# Mutating a minibinder against the methicillin resistance regulatory protein MecI

Target sequence: MEQIKLFDSEIKIMELLWDNGPTSAKNLSVMAQDRTGWNKNTTYTIIKKLIEKNAVKREEPNFVCIPLITREQVQLAETSNLINKLYKGSKKLFFASFIQNENLSKEEIEELRRIIEKNGK

Starting binder: NDEDEEPSDETNLRMLRLAFRFYLRLSAGLPVIVRIAGEERRYERGEPDKLAEDLRKKSNPRFMRLVGILLQGDVFIIAAMQ

Backbone model:
């Protein structure tokens, strides 16, 4: 699946669509204003960007916005994108850094080892 | 506002580390204590889905990473070995 990068503002709109299903752009702007305080023009700009990214489609005549990607797709993409950017795609380097920087307890280290050994057979 | 807010790479990395730390603690049987909506809450082994749901209710995009890892942290850890 194509990795999609969404800004925080874009994710906020997607959460409204995932929670409520297909929703008119007008109703979406009302929900966004109630939750975030954004004016209508801000919400419409974000919807336009989501359409350009193929995350949302808009159907006439009522401008009903329909999500084209799932919450789970974004969750996985966000984690993968960050590791790609900061660790050149190496999950092993991420976990090495995680262990060094988090001051894990003995119990936490043993659980991490157990999870890794489960896969390693 | 026309600002497309994007958290810094440092902030995103901290959230990812926190997500794995929470997952690892719950998996190891250690408690996770967090403040959600100004209220301190305690989560135990067997409750990662409850923590994920409570975090989702805040509608804060930065919790998206936490929710995913809390539910599937072993998938990400195991993938790191391949």
């Amino acid at each position: 699946m194509e990795q999609i990068k969404l800004f925080d503002s874009e994710i906020k709109i997607m959460e409204l669509l995932w929670d409520n299903g297909p929703t008119s752009a007008k109703n979406l702007s009302v929900m966004a204003q109630d939750r975030t305080g954004w004016n209508k023009n801000t919400t419409y700009t974000i919807i336009k960007k989501l359409i350009e990214k193929n995350a949302v489609k808009r159907e006439e005549p009522n401008f009903v916005c329909i999500p084209l990607i799932t919450r789970e797709q974004v969750q996985l993409a966000e984690t993968s994108n960050l590791i790609n950017k900061l660790y050149k795609g190496s999950k092993k380097l991420f976990f090495a850094s995680f262990i060094q920087n988090e001051n894990l307890s003995k119990e936490e280290i043993e659980e991490l080892r157990r999870i890794i050994e489960k896969n390693g057979k | 506002n026309d600002e497309d807010e994007e958290p810094s790479d440092e902030t995103n990395l901290r959230m990812l580390r926190l997500a794995f730390r929470f997952y690892l603690r719950l998996s190891a049987g250690l408690p996770v204590i967090v403040r959600i909506a100004g209220e301190e809450r305690r989560y135990e082994r067997g409750e990662p889905d409850k923590l994920a749901e409570d975090l989702r209710k805040k509608s804060n995009p930065r919790f998206m990473r936490l929710v995913g890892i809390l539910l599937q942290g072993d998938v990400f850890i195991i993938a790191a070995m391949q």

All structures and binding changes described here are computed predictions, not measurements.

## Step 1: p.Ala28Leu

Binder Ala28, in helix 1, rests against target Glu111. What does leucine do here?

Prediction: The mutation is computed to be unfavorable, so the starting design remains the parent. Leucine also reaches target Glu107 and Glu108, but binder Arg25 stops packing against Glu108. A bulky hydrocarbon may suit this acidic patch poorly.

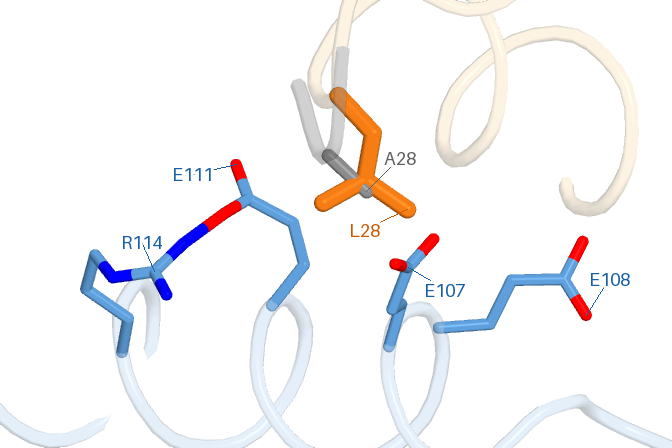
p.Ala28Leu, with the old side chain gray, the new one orange, and target Glu107, Glu108 and Glu111 blue. Dashes in these pictures mark polar contacts in a single prediction; the text goes by what most predictions agree on, which may be fewer bonds.

## Step 2: p.Leu13Ala

Binder Leu13, in helix 1, contacts target Leu86, Tyr87 and Phe94. What follows from shortening it?

Prediction: Predicted binding is improved, and this variant becomes the parent. Alanine only grazes target Leu86 and Tyr87, while binder Arg17 gains a salt bridge to target Glu102. Less bulk may let the helix settle more comfortably.

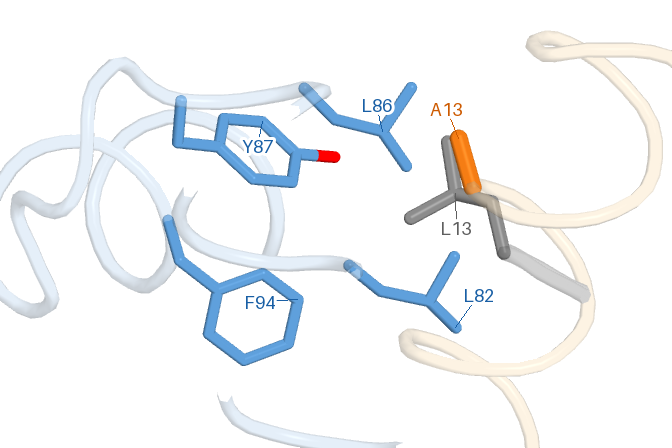
p.Leu13Ala beside target Leu86, Tyr87 and Phe94.

## Step 3: p.Asp9Lys + p.Ala13Trp + p.Ile77Thr

In binder helix 1, Asp9 pairs with target Lys85 and touches Leu86, which binder Ala13 grazes. In helix 3, Ile77 meets target Ile115. How do these mutations fare together?

Prediction: They are predicted to destabilize the complex greatly and are discarded. The binder shifts, its Lys9 and Thr77 hold no lasting contacts, and Trp13 meets target Phe94. Charge repulsion, crowding and lost hydrophobic contact could all contribute.

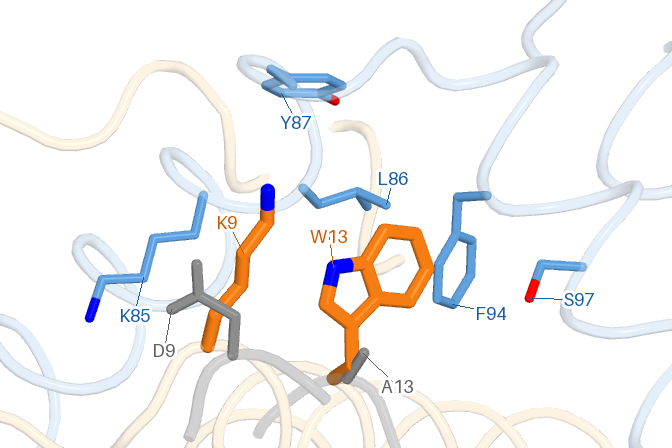
p.Asp9Lys + p.Ala13Trp near target Lys85, Leu86 and Phe94.

## Step 4: p.Asn1Gly + p.Arg25Leu

The binder's terminal Asn1 has no regular partner, while Arg25 in helix 1 forms a salt bridge with target Glu108. What happens when both change?

Prediction: Predicted affinity decreases sharply, and the parent stays. Leu25 still touches target Glu108 but cannot balance its charge, and binder Leu30 loses contact with it. Losing arginine is the likelier cause, though neither mutation is tested alone.

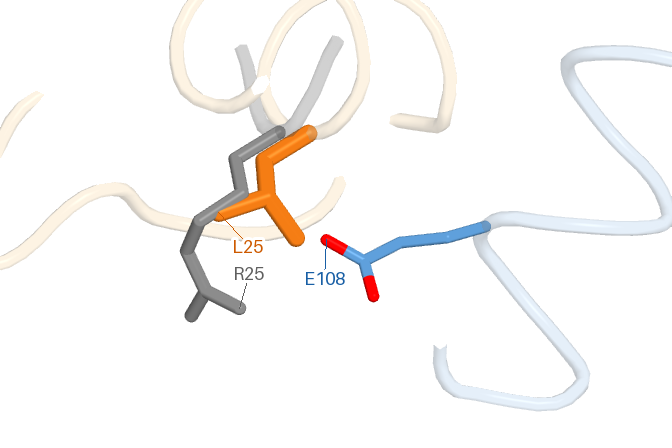
p.Arg25Leu beside target Glu108.

## Step 5: p.Leu66Arg + p.Ile69Met + p.Ile77Met

In binder helix 3, Leu66 has no consistent contact, Ile69 touches target Thr79, and Ile77 touches target Ile115. How does the complex respond?

Prediction: The combination is favored by the calculation and carried forward. Arg66 forms a salt bridge with target Asp8, Met69 reaches target Ile11, and Met77 retains the Ile115 contact. A new charge pair and flexible methionines may seat the helix better, but their shares cannot be separated.

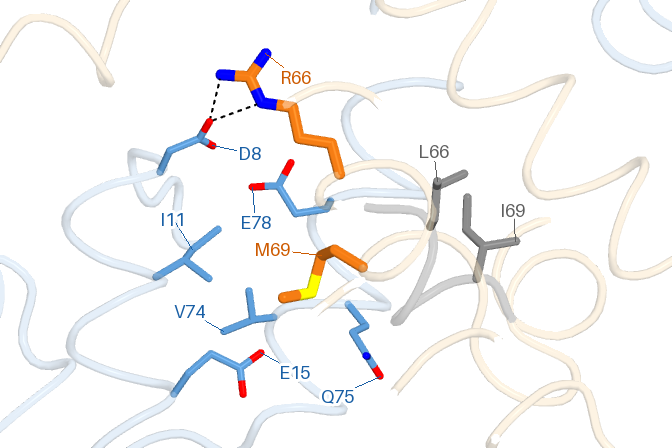
p.Leu66Arg + p.Ile69Met near target Asp8 and Ile11, with the old binder overlaid on the new pose.

## Step 6: p.Asn1Met + p.Leu16Asp + p.Phe76Leu

Binder Asn1 skims target Ser9, Trp38 and Thr42. Leu16 in helix 1 lies against target Tyr87 and Phe94, and Phe76 in helix 3 against target Thr79. What is their joint effect when mutated?

Prediction: The set is computed to be highly unfavorable and is dropped. The binder cannot be placed reliably, so its new contacts are unknown. Burying a charged aspartate among aromatic rings is a plausible cause.

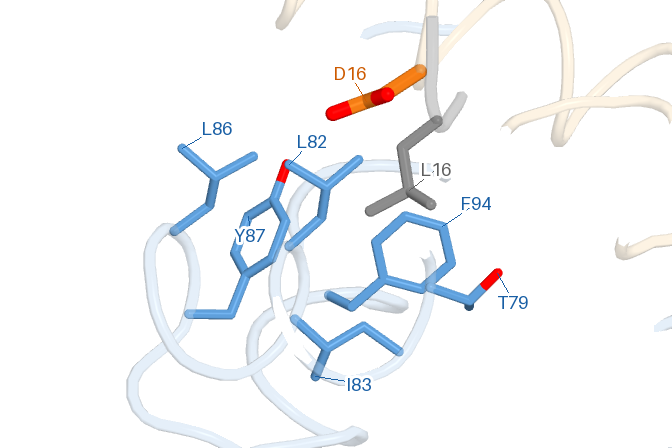
p.Leu16Asp overlaid on the parent's pose near target Tyr87 and Phe94.

## Step 7: p.Asn12Ile + p.Phe20His

In binder helix 1, Asn12 touches target Leu82, and Phe20 nestles among target Phe94, Phe95, Phe98 and Leu112. What do isoleucine and histidine do?

Prediction: Predicted binding is greatly reduced, so the parent is retained. No dependable arrangement emerges. The smaller, more polar histidine probably fills the hydrophobic cluster poorly, although the other mutation may also matter.

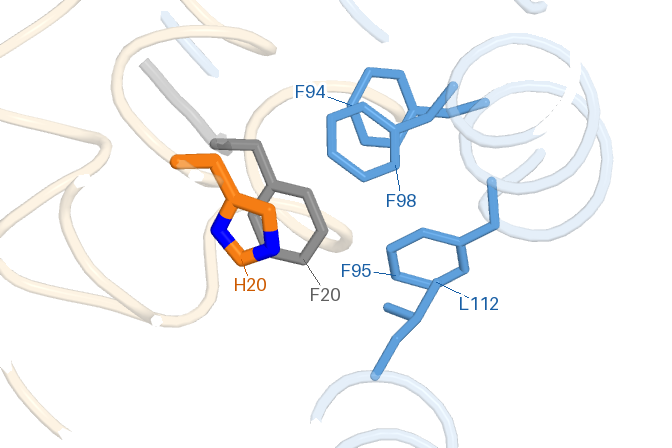
p.Phe20His overlaid on the parent's pose among target Phe94, Phe95, Phe98 and Leu112.

## Step 8: p.Arg17Glu + p.Arg25Leu + p.Phe76His

Binder Arg17 and Arg25 pair with target Glu102 and Glu108, respectively, and Arg17 also touches target Phe98 and Asn101. Binder Phe76 meets target Thr79. What does replacing all three do?

Prediction: The calculation strongly disfavors this variant, which is set aside. Its placement is uncertain. Removing two positive charges and adding a negative one likely mismatches helix 1 with the acidic surface opposite.

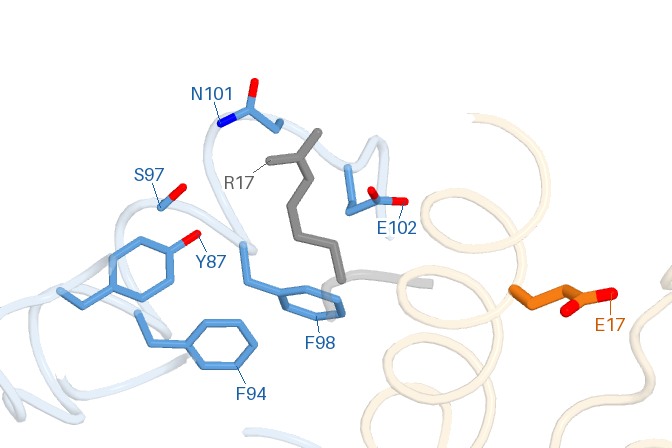
p.Arg17Glu overlaid on the parent's pose near target Phe98, Asn101 and Glu102.

## Step 9: p.Glu3Lys + p.Asp4Tyr + p.Leu16Met

In the binder's opening loop, Glu3 pairs with target Lys12, while Asp4 touches target Phe7 and hydrogen-bonds to Ser9. Binder Leu16 contacts target Tyr87 and Phe94. How does this variant compare?

Prediction: Predicted binding is essentially unchanged, and the parent stays. Both loop residues disengage, while Met16 packs against target Leu82, Ile83 and Phe94. The loop contacts seem dispensable, and methionine preserves the hydrophobic character of position 16.

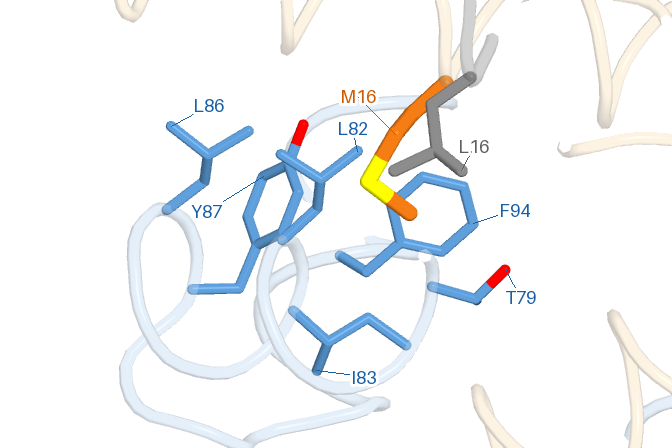
p.Leu16Met beside target Leu82, Ile83 and Phe94.

## Step 10: p.Phe76Leu

Binder Phe76 leans on target Thr79. What does leucine do on its own?

Prediction: The mutation is computed to be about neutral and is not adopted. Binder Leu76 has no persistent contact, suggesting that the ring adds little here. This points to the other mutations, probably p.Leu16Asp, as the trouble in step 6.

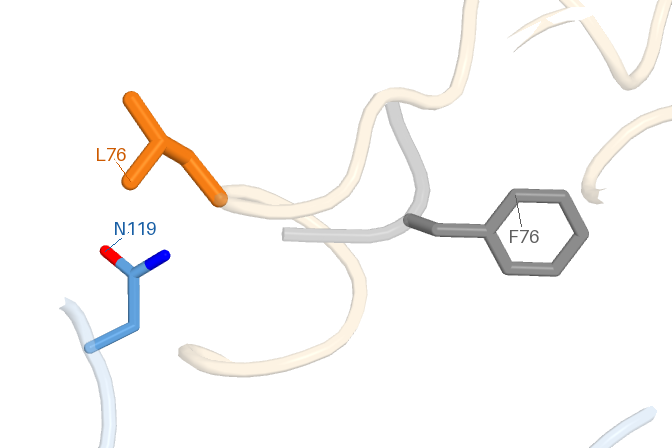
p.Phe76Leu with target Asn119, the old binder overlaid on the new pose.

## Step 11: p.Glu3Asp

Binder Glu3 forms a loop salt bridge with target Lys12. Does the acid's length matter?

Prediction: Predicted affinity holds about steady, leaving the parent in place. Asp3 keeps the bridge, touches target Asp8 and Ser9, and forms a backbone hydrogen bond with Asp8. Extra contacts on a presumably mobile end may count for little.

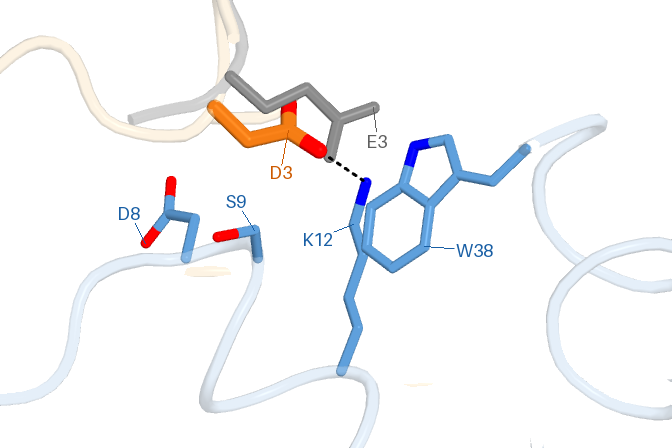
p.Glu3Asp near target Asp8, Ser9 and Lys12.

## Step 12: p.Gln82Asn

The binder's C-terminal Gln82 brushes target Leu76 and Ser80. What does a shorter amide change?

Prediction: The calculation shows no clear preference, so glutamine stays. Asparagine makes no lasting contact, but there was apparently little to lose.

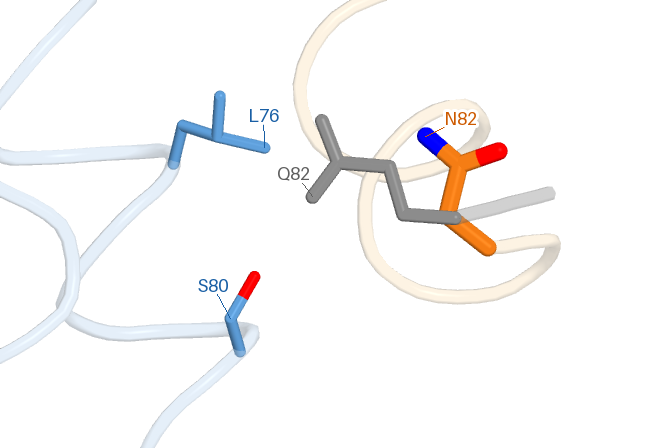
p.Gln82Asn near target Leu76 and Ser80.

## Step 13: p.Asp74Phe + p.Met81Leu

In binder helix 3, Asp74 lacks a regular partner, and Met81 touches target Lys91 and Asn119. How do phenylalanine and leucine fare?

Prediction: The pair is predicted to stabilize the complex and joins the parent. Phe74 packs against target Thr79 and Phe94, while Leu81 retains the Asn119 contact. Extending the aromatic cluster is a plausible explanation, though neither mutation is isolated.

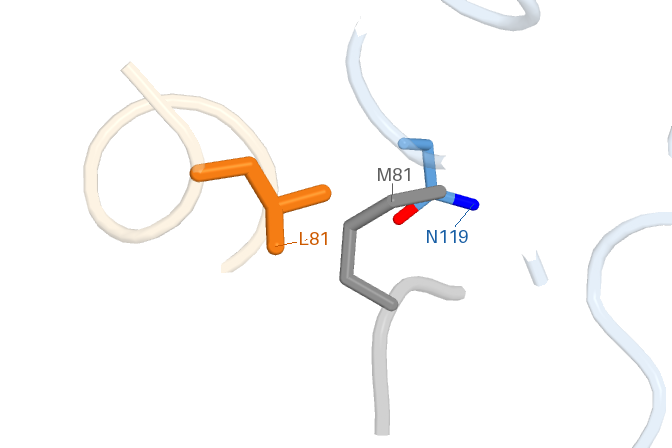
p.Met81Leu beside target Asn119, with the old binder overlaid on the new pose.

## Step 14: p.Leu16Lys + p.Arg21Pro + p.Ser27Arg

Along binder helix 1, Leu16 contacts target Leu82, Tyr87 and Phe94. Arg21 lies on target Phe98 and Leu104, bridges Glu102 and Glu108, and hydrogen-bonds to the Asn103 backbone. Binder Ser27 hydrogen-bonds to target Glu111. What results from these mutations?

Prediction: Predicted affinity decreases steeply, and none is kept. No trustworthy binding geometry emerges. Lysine would bring charge into a hydrophobic patch, while proline would remove salt bridges and could distort the helix.

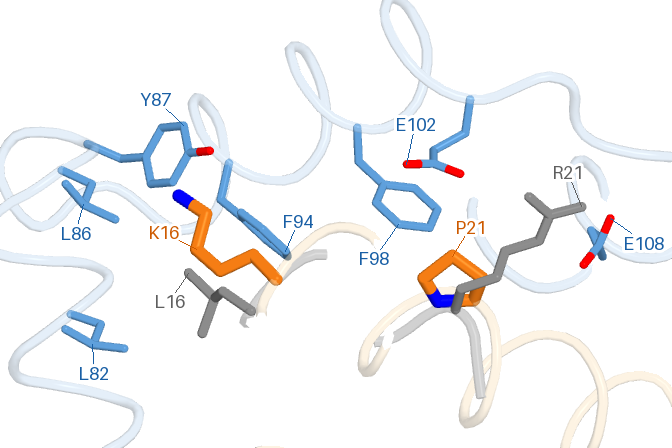
p.Leu16Lys + p.Arg21Pro overlaid on the parent's pose near target Phe94, Phe98, Glu102 and Glu108.

## Step 15: p.Ala28Ser + p.Met77Ile

Binder Ala28 touches target Glu107 and Glu111, while binder Met77 now contacts target Thr79, Ile83 and Lys91. What do a hydroxyl and a branched chain bring?

Prediction: Modelled binding is about the same, so the parent stands. Ser28 adds contact with target Glu108, and Ile77 meets target Leu76, Thr79 and Lys91, suggesting that similar-sized replacements fit. Binder Arg25 loses its salt bridge, so that bond alone may not explain step 4.

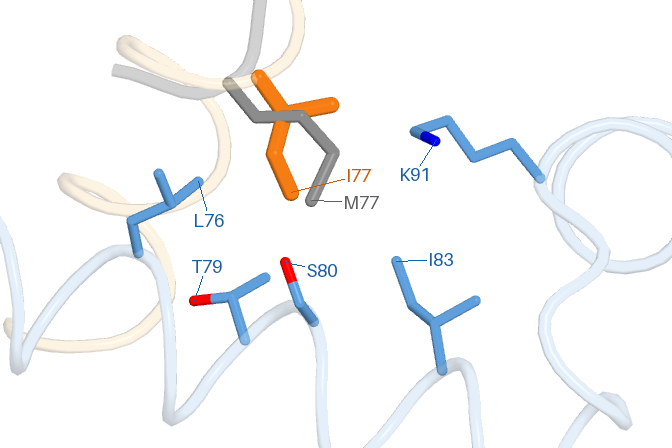
p.Met77Ile among target Leu76, Thr79, Ile83 and Lys91.

## Step 16: p.Arg25Val + p.Gln72His

Binder Arg25 pairs with target Glu108, and Gln72 in helix 3 rests on target Gln75. How are valine and histidine received?

Prediction: They are strongly disfavored by the calculation and discarded. The binder's position is unresolved. Valine lacks arginine's charge and is a poorer helix former, which may matter, but histidine could contribute too.

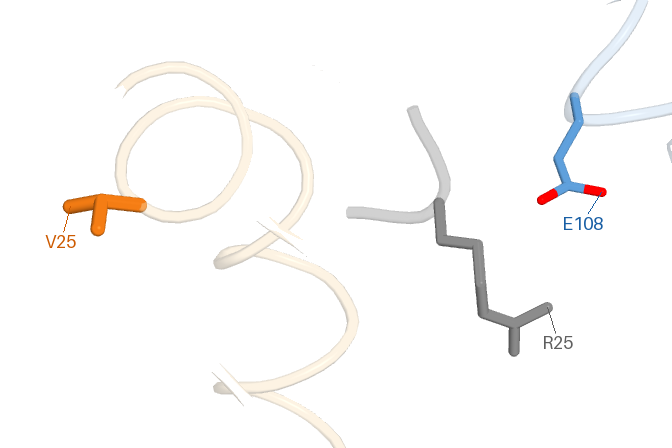
p.Arg25Val overlaid on the parent's pose beside target Glu108.

## Step 17: p.Phe76Leu + p.Ile78Leu

In binder helix 3, Phe76 now contacts target Glu72, Gln75 and Leu76, while Ile78 just reaches target Ile115. What do two leucines do?

Prediction: Predicted affinity increases, making this the new parent. Binder Leu76 stays against target Glu72 and Leu76, and binder Leu78 packs against target Ile115. That closer fit may explain the gain, since p.Phe76Leu alone is neutral, albeit in an earlier parent.

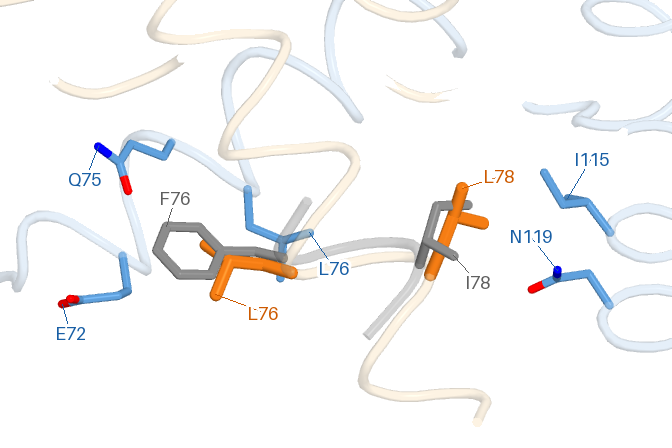
p.Phe76Leu + p.Ile78Leu near target Glu72, Leu76 and Ile115.

## Step 18: p.Ser27Thr + p.Leu70Ile

Binder Ser27 hydrogen-bonds to target Glu111. Leu70 in helix 3 contacts target Glu78, Thr79 and Leu82, with a backbone hydrogen bond to Thr79. What follows from branching nearer the backbone?

Prediction: The pair is computed to be roughly neutral and is not retained. Thr27 touches target Glu111 without the hydrogen bond, and Ile70 keeps its partners except target Glu78. The lost interactions appear minor.

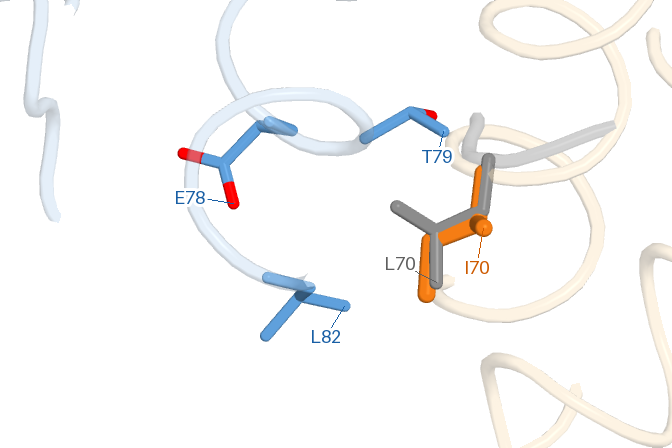
p.Leu70Ile beside target Glu78, Thr79 and Leu82.

## Step 19: p.Glu3Trp + p.Ser27His

Binder Glu3 now only skims target Asp8, Ser9 and Trp38, and binder Ser27 hydrogen-bonds to target Glu111. What happens with rings at both positions?

Prediction: Predicted binding is effectively unchanged, and the parent is kept. Trp3 finds no stable partner, while His27 touches target Glu111 without the hydrogen bond. Both positions seem tolerant.

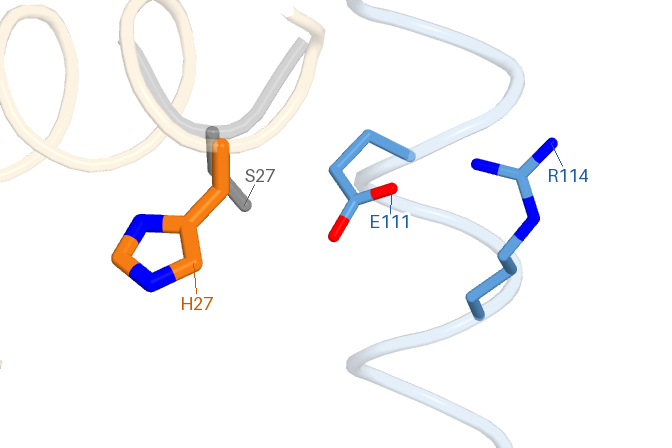
p.Ser27His near target Glu111 and Arg114.

## The resulting design

The best design comes from step 17, with predicted binding greatly improved over the start. It carries p.Leu13Ala + p.Leu66Arg + p.Ile69Met + p.Asp74Phe + p.Phe76Leu + p.Ile77Met + p.Ile78Leu + p.Met81Leu.

Final binder: NDEDEEPSDETNARMLRLAFRFYLRLSAGLPVIVRIAGEERRYERGEPDKLAEDLRKKSNPRFMRRVGMLLQGFVLMLAALQ

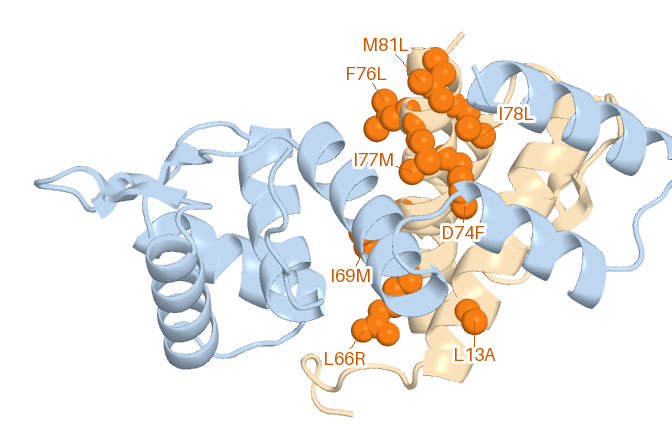
The final complex, with the target pale blue, the binder pale orange and its mutated side chains as orange spheres.

## What MecI wants from a binder

The predictions favor a hydrophobic core bordered by complementary charges. Binder Leu16, Phe20, Leu24 and Phe74 cover the target patch around Phe94, Phe95, Phe98 and Leu112, with small alanine preferred at binder position 13. Binder arginines 17, 21 and 25 face target Glu102 and Glu108.

Along helix 3, the favored combinations place binder Arg66 by target Asp8, Met69 by target Ile11, Met77 by target Ile83 and Leu78 by target Ile115. Binder positions 3, 4, 27 and 82 appear more forgiving.

The calculations argue against bulk at binder positions 13 and 28, charge at 16, a polar ring at 20, proline within helix 1, and replacing arginines 17, 21 or 25. Apart from the preference for alanine over leucine at 13 and 28, these cautions are inferred from combined mutations.